Substitutions in an antibody Fv modelled against an alphaproteobacterial aryl-sulfate sulfotransferase

The starting design was an antibody Fv, a paired heavy and light variable domain, placed against an aryl-sulfate sulfotransferase from Alphaproteobacteria. The target sequence may represent only one domain of that protein. All structures and binding outcomes described here were computed, and none was measured.

Target sequence: MIRKHSISLHGHRTSFSLEDAFWQEIRTIADHRQMPIASLIAEIDSNRRPDCNLSSALRLYVLDWLKGTLAS

Starting design: VH: EVQLVQSGGDLVQPGGSLRLSCAVSGFTISDYRMTWVRQAPGRGLEWVSLINVDGQANYADSVKGRFTISRDNSKNTLYLQMNSLRVEDTAVYYCARLDYSDYFYEYIAYWGQGTLVTVSS VL: DIQMTQSPSALSASVGDRVTITCQASQDIYKSLNWYQQKPGKAPKLLIYDASSLQTGVPSRFSGGGSGTDFTFTISSLQPEDIATYYCHQAFYYPSTFGQGTKVELK

In silico complex, binder last:
């Protein structure tokens, strides 16, 4: 199931939509990186390409994380 | 309702050890991230440690290698094992539950009553 | 580590006065800023989270504002029971950090 979420970044409210499985992975990654969830989302938002929306950036981050975990 | 009841505070000598306990009720401890925050006499608040839902721990640099946070899910209880205690560890220690807001910012709404640890030569 | 600087360190005010406390973060913490009230011998009590959201059961005379690095906490009309020490708290970066506290006393 896909769900809409919100966070306040750069003085603006930013919305994104994720399937529950991706959301669960984002929470797990934040725990593994020993950082608050909002900080992880802000890091991903800051590093995304300008033409890549936040929802896509989050999904790609999860994909890259899982690929890196399998490679290690 | 939600309660965090602390025990285990004592007077100990430098180099000594002590284990603090925090029995929780009104929620299942393994469903939440838990933390310890301390306050030296007449001083401000200082974060000490947290334990994530998956059991991973994080520590302030000042206690790393000396303190161990843990939990016993069957007893619904959080622990702080303190080894190699120093005079500067003298403080009231609070256990607390970490929560996230709807905007995923972290805050602490539920605190234990605090327990005093005194380390003196 | 993120340094949190509160101003003032102490203040005296009369019942009914507007009290304002400021908190400055050493870098952008967005809205990850909480305010706690602590009375002697008691645990801290959460008043404000997300910079401006009022915790359930907290009187509406308490408010918070700001984002980024500069934050404010206001008591619109000081009551005798508001005599306490107030702490700001950032939780955007670990280790989470607190301001040094502001002691509010009756004049």
């Amino acid at each position: 199931m896909i769900r809409k979420h919100s966070i306040s970044l750069h003085g603006h409210r930013t919305s994104f939509s994720l399937e529950d499985a991706f959301w669960q992975e984002i929470r797990t990654i934040a725990d593994h990186r020993q950082m608050p969830i909002a900080s992880l989302i802000a890091e991903i938002d800051s590093n995304r390409r300008p033409d890549c929306n936040l929802s896509s950036a989050l999904r790609l981050y999860v994909l890259d994380w899982l690929k890196g975990t399998l490679a290690s | 309702e939600v309660q965090l009841v602390q025990s285990g505070g004592d007077l100990v000598q430098p180099g000594g050890s002590l284990r603090l306990s925090c029995a929780v009720s009104g929620f299942t401890i393994s469903d939440y991230r838990m933390t310890w925050v301390r306050q030296a006499p007449g001083r401000g608040l200082e974060w000490v440690s947290l334990i994530n839902v998956d059991g991973q721990a994080n520590y302030a640099d000042s206690v790393k290698g000396r303190f161990t946070i843990s939990r016993d899910n069957s007893k619904n209880t959080l622990y702080l094992q303190m080894n190699s205690l120093r005079v500067e560890d003298t403080a009231v220690y609070y256990c607390a539950r970490l929560d996230y807001s709807d905007y995923f910012y972290e805050y602490i709404a539920y605190w234990g009553q605090g327990t005093l640890v005194t380390v003196s030569s | 580590d993120i340094q949190m600087t509160q101003s003032p360190s102490a203040l005296s005010a009369s019942v009914g006065d507007r009290v304002t406390i400021t908190c400055q973060a050493s870098q952008d913490i967005y809205k990850s800023l909480n305010w706690y009230q602590q009375k002697p011998g008691k645990a801290p009590k959460l008043l404000i989270y997300d910079a401006s959201s009022l915790q359930t059961g907290v009187p509406s005379r308490f408010s918070g504002g700001g984002s980024g690095t500069d934050f404010t906490f206001t008591i619109s009309s000081l009551q005798p029971e508001d005599i306490a020490t107030y702490y700001c708290h950032q939780a955007f970066y670990y280790p989470s950090t607190f301001g040094q506290g502001t002691k509010v006393e009756l004049k």

Residues were numbered sequentially along each chain, not by an antibody numbering scheme. In the starting model, heavy CDR-H3 lay across the target's strands and neighbouring helices. Heavy Y100 met target I37, heavy Y103 and Y105 reached the strand containing target S6 to S8, and heavy F104 sat among hydrophobic side chains including target F16, W23 and I41. Heavy CDR-H2 faced target D31, H32 and Q34. Light Y30 rested on target L9 and H10, light F92 on target A38 and S39, and light Y94 on the target loop from Q34 to P36. Each variant was made from, and compared with, the best design so far, termed the current lead.

1. For binding to the target, light Y94->F was predicted to be detrimental. In CDR-L3, the tyrosine had lain against target Q34, M35 and P36, whereas the variant could not be placed on the target with confidence. Phenylalanine lacks only the hydroxyl, which suggested that a polar ring tip mattered here, although no hydrogen bond from it to the target had been seen. The starting design remained the current lead.

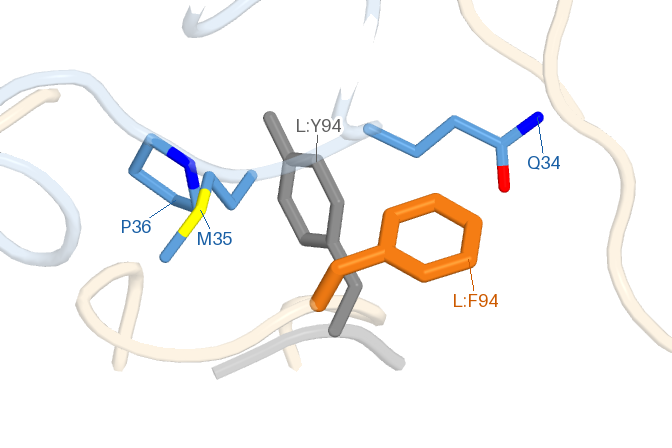
Light Y94->F beside target Q34, M35 and P36, with the old side chain in gray, the new one in orange and target residues in blue. Dashes in these pictures mark polar contacts in a single prediction; a bond that most other predictions lack is treated as absent in the text.

2. Light A91->P, also in CDR-L3, was modelled as a probably worse binder. The alanine had only grazed target P36, and the variant yielded no reliable binding position. Proline restricts the backbone and removes an amide hydrogen, so it may have disturbed the loop that presents light F92 and Y94. The substitution was discarded.

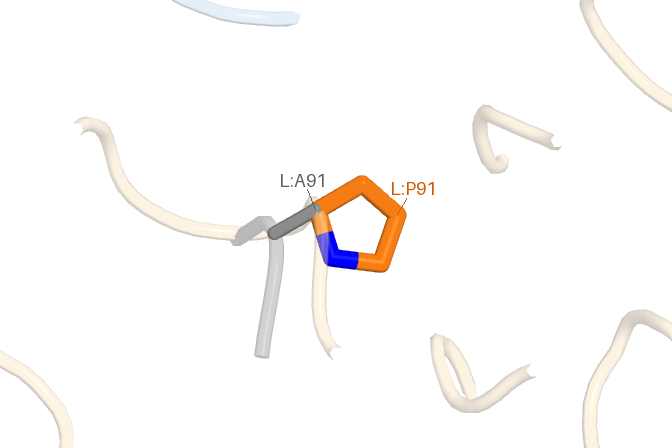
Light A91->P, with no target residue near enough to be drawn.

3. The computed verdict on heavy Y100->R was that binding worsened. This CDR-H3 tyrosine had packed against target I37 and hydrogen-bonded to its backbone. With arginine, the placement of the antibody became uncertain. Target R27 lay nearby on a helix, making repulsion between positive charges a plausible cause. The current lead was unchanged.

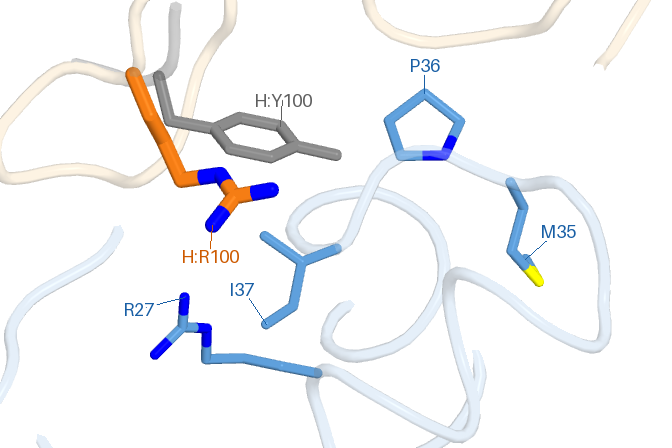
Heavy Y100->R with target R27, M35, P36 and I37.

4. The heavy Y103->D variant was compared with the current lead, and its predicted binding was better. The CDR-H3 tyrosine had rested on target strand residues S6, I7 and R13. Aspartate stayed against I7, formed a hydrogen bond to target S8 and made a salt bridge with R13. A short carboxylate probably complemented this hydroxyl and positive charge better than an aromatic ring had. The variant became the current lead.

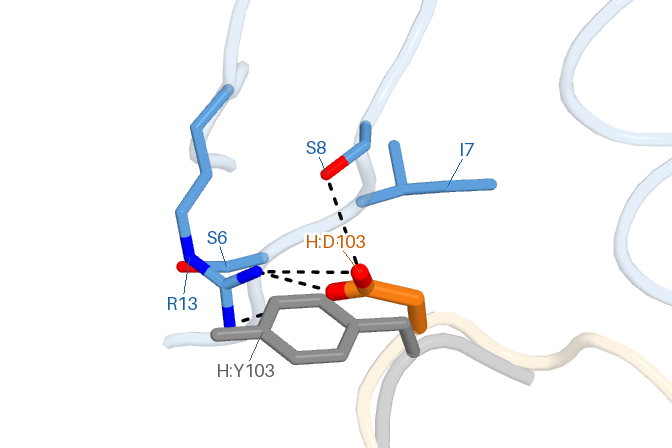
Heavy Y103->D with target S6, I7, S8 and R13.

5. With light Y94->W, the modelled association with the target deteriorated sharply. The tyrosine's fit against target Q34, M35 and P36 gave way to a complex with no dependable arrangement. The larger indole may have been hard to accommodate against this loop, and it could not reproduce the tyrosine hydroxyl. Together with the phenylalanine result, this suggested that aromatic character alone was insufficient. Tyrosine was retained.

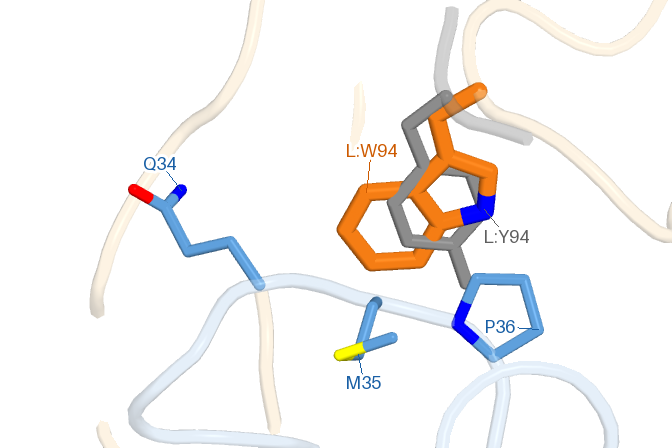
Light Y94->W against target Q34, M35 and P36.

6. In the light Y30->K variant, predicted recognition of the target was poorer. The CDR-L1 tyrosine had covered target L9 and H10, where a strand runs into a loop, but lysine merely brushed H10. A flexible, charged chain apparently offered less useful surface to these residues than a flat ring. The substitution was not carried forward.

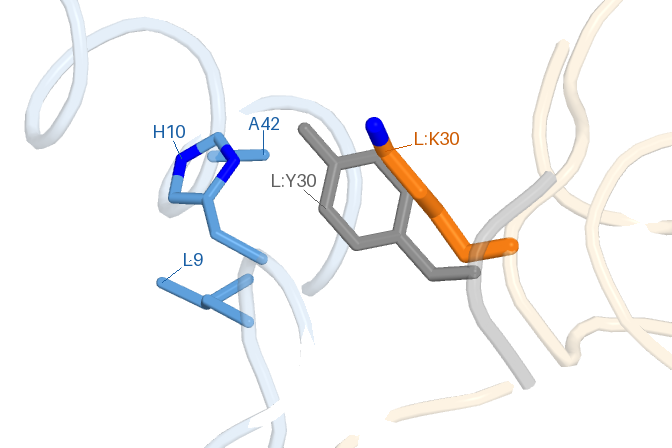
Light Y30->K near target L9, H10 and A42.

7. Heavy Y100->E was predicted to be beneficial for binding. In the current lead, the tyrosine had packed against target I37, whereas glutamate formed a salt bridge with target R27. Nearby, heavy F104 lost its contact with target I41. The opposite outcomes for arginine and glutamate at this position supported the inference that charge complementarity with R27 mattered, enough to outweigh the lost packing. This variant, which also carried heavy D103, became the current lead.

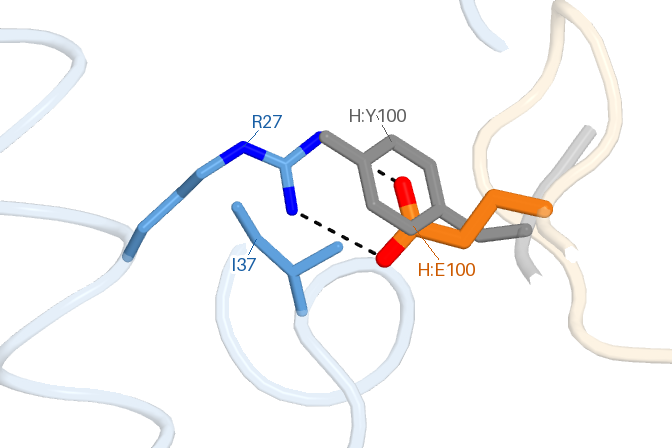
Heavy Y100->E with target R27 and I37.

8. Heavy Y105->G and light Y94->H, introduced together, gave what was probably a worse binder in the model. Heavy Y105, in CDR-H3, had hydrogen-bonded to the backbone of target S8 and packed against target A38, and glycine kept no stable contact. Light H94 preserved the packing on target Q34, M35 and P36 and added a hydrogen bond to the Q34 backbone. Elsewhere, heavy A57 lost its backbone hydrogen bond to Q34, while heavy D103 gained packing against S8. Removal of the heavy-chain ring was a plausible cost, but the two effects could not be separated. Neither substitution was kept.

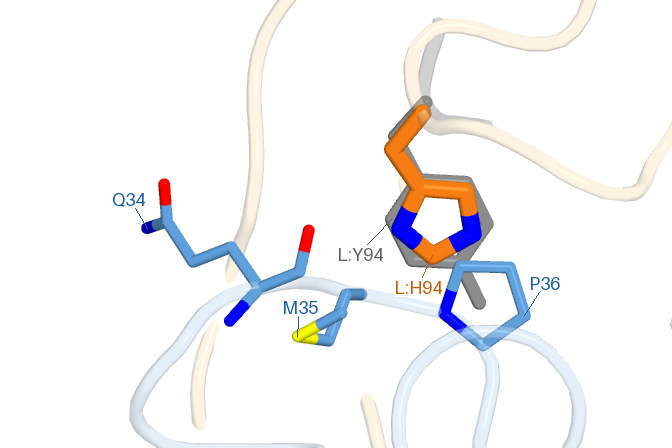
Light Y94->H with target Q34, M35 and P36.

9. For light Y30->H, the computed verdict was improved binding. In the current lead, the tyrosine had contacted target L9, H10 and A42. Histidine gave up A42 but stayed against L9 and H10, and it added a hydrogen bond to the H10 backbone. Unlike lysine, it preserved a flat packing surface, and its polar ring nitrogens probably suited the exposed loop backbone. The variant became the current lead.

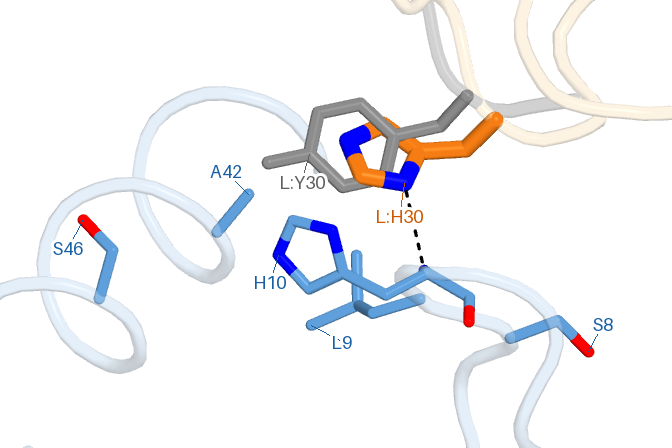
Light Y30->H among target S8, L9, H10, A42 and S46.

10. Light F92->M was set against the current lead, and its predicted binding was about equivalent. The CDR-L3 phenylalanine had lain along a target helix at A38, S39 and A42, and methionine kept the first two. Elsewhere, heavy Y105 gained packing on target I7, light D28 a hydrogen bond to target H10, and light K31 packing on target S8. Another hydrophobic side chain thus appeared tolerable, with these gains perhaps offsetting the loss of A42. Phenylalanine was retained.

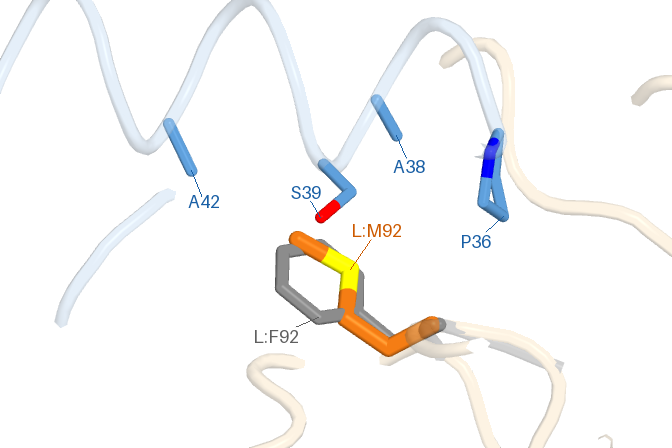
Light F92->M with target P36, A38, S39 and A42.

11. With light Y94->L, the association appeared to weaken in the prediction. Where tyrosine had spanned target Q34, M35 and P36, leucine reached only P36, and heavy E106 also lost its packing against that proline. The shorter, branched side chain probably covered too little of the loop. Like phenylalanine and tryptophan, it lacked the tyrosine's combination of shape and polar tip. The current lead stood.

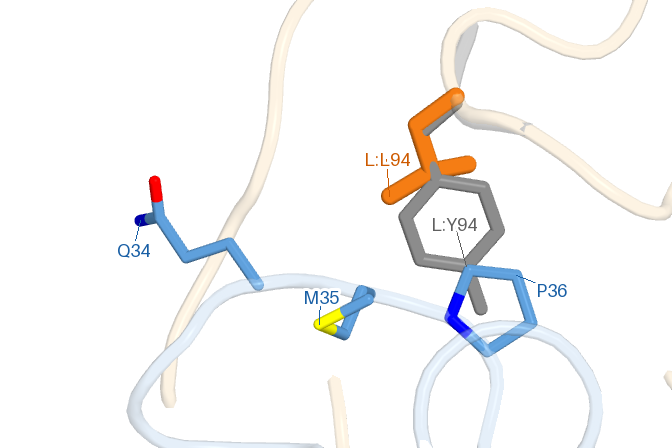
Light Y94->L beside target Q34, M35 and P36.

12. In the variant combining heavy Q56->L and heavy F104->L, modelled recognition of the target was better. In CDR-H2, the glutamine had by this stage made only marginal contact with target helix residues D31 and H32. Leucine packed against both, and heavy D54 also gained packing on D31. In CDR-H3, the phenylalanine had contacted target H5, W23 and I37, whereas leucine settled against target F16 and W23. Closer packing at the helix end, a better fit against the aromatic pair, or both could have accounted for the gain. Both substitutions entered the current lead.

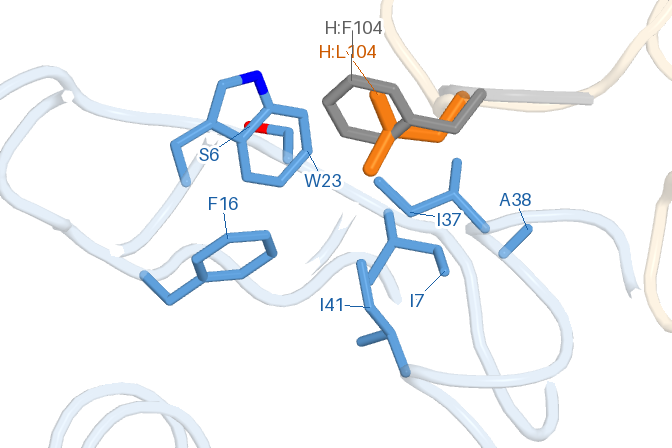
Heavy F104->L among target S6, I7, F16, W23, I37, A38 and I41.

13. Light F92->Q was expected to be detrimental to binding. Phenylalanine had packed against target A38, S39 and A42. Glutamine contacted only S39, through packing and a backbone hydrogen bond. Since methionine had been tolerated and had kept A38, this alanine-bearing helix face seemed to prefer nonpolar coverage to a polar amide. The substitution was dropped.

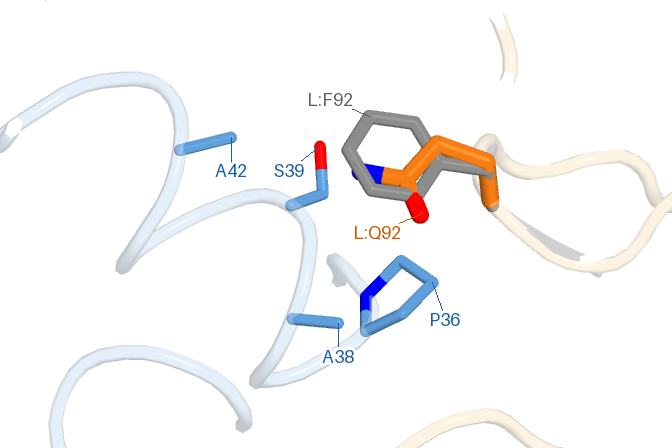
Light F92->Q with target P36, A38, S39 and A42.

14. Heavy D54->R was computed to be a probably neutral change. The CDR-H2 aspartate had packed against target D31 despite their like charges. Arginine removed that pairing and lay against target T28, D31 and H32, but formed no salt bridge. Heavy N52 regained a hydrogen bond to the D31 backbone, while heavy L56 lost its packing on D31 and H32, and heavy N58 lost its packing on target Q34. Gains and losses across the loop may have cancelled, and the current lead was kept.

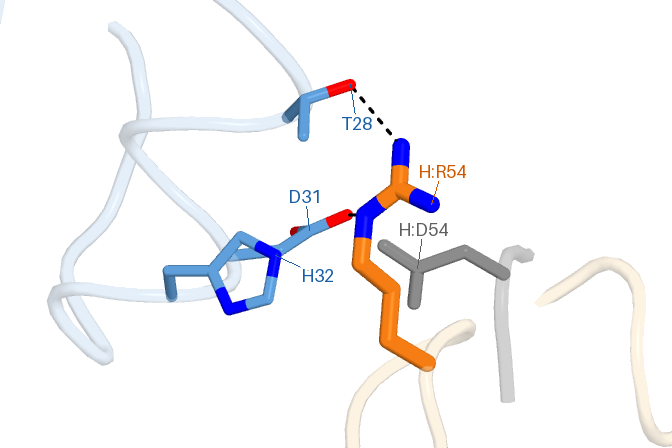
Heavy D54->R with target T28, D31 and H32.

15. For heavy D54->R combined with light K31->A, the predicted verdict was that binding held steady. Arginine again replaced the like-charge pairing, this time packing on target T28 and D31, with the same gain at heavy N52 and the same losses at heavy L56 and N58. In CDR-L1, the lysine had only skimmed target S8, and alanine made no lasting contact. Because the arginine alone had also been neutral, the lysine appeared to contribute little. Neither substitution was adopted.

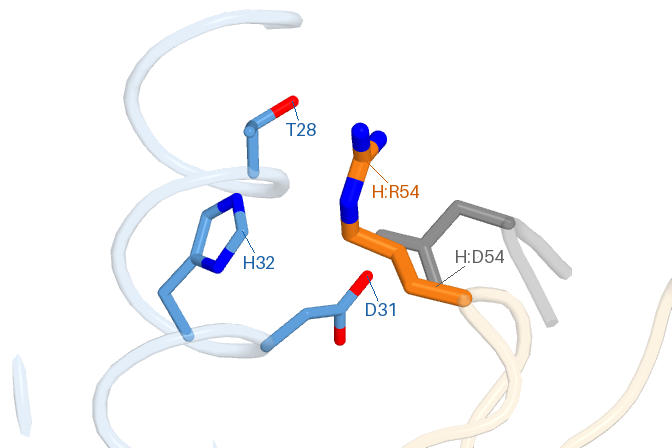
Heavy D54->R, from the double variant, with target T28, D31 and H32.

16. The light Y93->T variant was compared with the current lead, and its computed binding was essentially the same. Both side chains made only glancing contact with target P36 and S39. Although flanked in CDR-L3 by the more sensitive light F92 and Y94, this position seemed to add little to the interface. Tyrosine stayed in place.

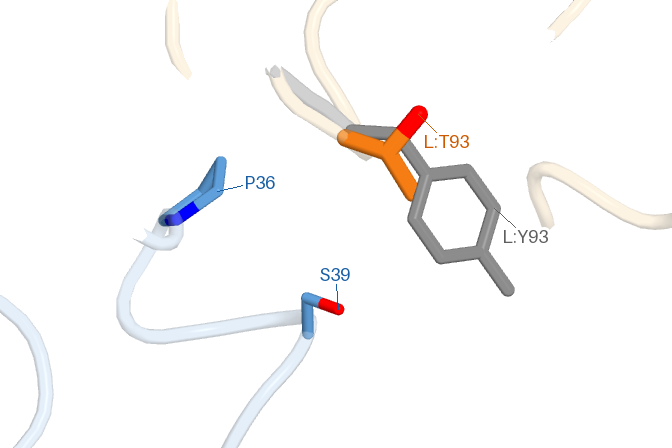
Light Y93->T near target P36 and S39.

The best design overall was variant 12, which carried heavy Q56->L, Y100->E, Y103->D and F104->L together with light Y30->H. It was predicted to bind far better than the starting design, and its interface was modelled with confidence.

Final design: VH: EVQLVQSGGDLVQPGGSLRLSCAVSGFTISDYRMTWVRQAPGRGLEWVSLINVDGLANYADSVKGRFTISRDNSKNTLYLQMNSLRVEDTAVYYCARLDESDDLYEYIAYWGQGTLVTVSS VL: DIQMTQSPSALSASVGDRVTITCQASQDIHKSLNWYQQKPGKAPKLLIYDASSLQTGVPSRFSGGGSGTDFTFTISSLQPEDIATYYCHQAFYYPSTFGQGTKVELK

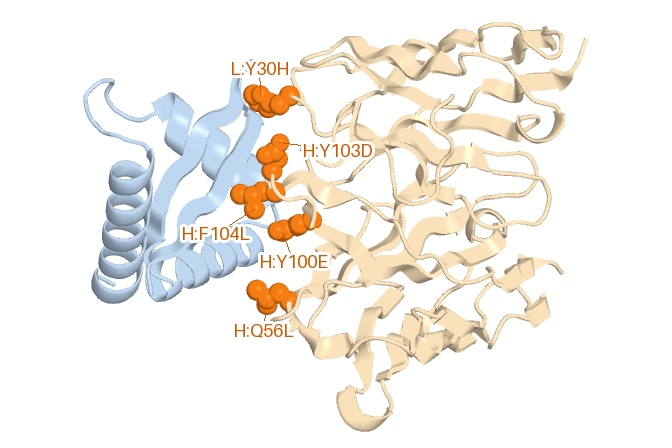
The whole final complex, with the target in pale blue, the binder in pale orange and the side chains that differ from the start as orange spheres.

Taken together, the predictions favored acidic CDR-H3 side chains facing the target's arginines: glutamate at heavy 100 for target R27, and aspartate at heavy 103 for target R13 and S8. They favored leucines at heavy 104, against target F16 and W23, and at heavy 56, against target D31 and H32, although these were tested only as a pair. Heavy Y105 remained as a link between the target S8 backbone and A38, but its contribution was never isolated. On the light chain, the preferred residues were histidine at 30 for target L9 and H10, a hydrophobic phenylalanine or methionine at 92 for the helix face around target A38, and tyrosine at 94 for the target loop from Q34 to P36.

The predictions argued against arginine at heavy 100, lysine at light 30, proline at light 91, glutamine at light 92, and phenylalanine, tryptophan or leucine at light 94. They also disfavored combining glycine at heavy 105 with histidine at light 94. Reversing the charge at heavy 54 brought no expected benefit, nor did shortening the peripheral side chains at light 31 and 93.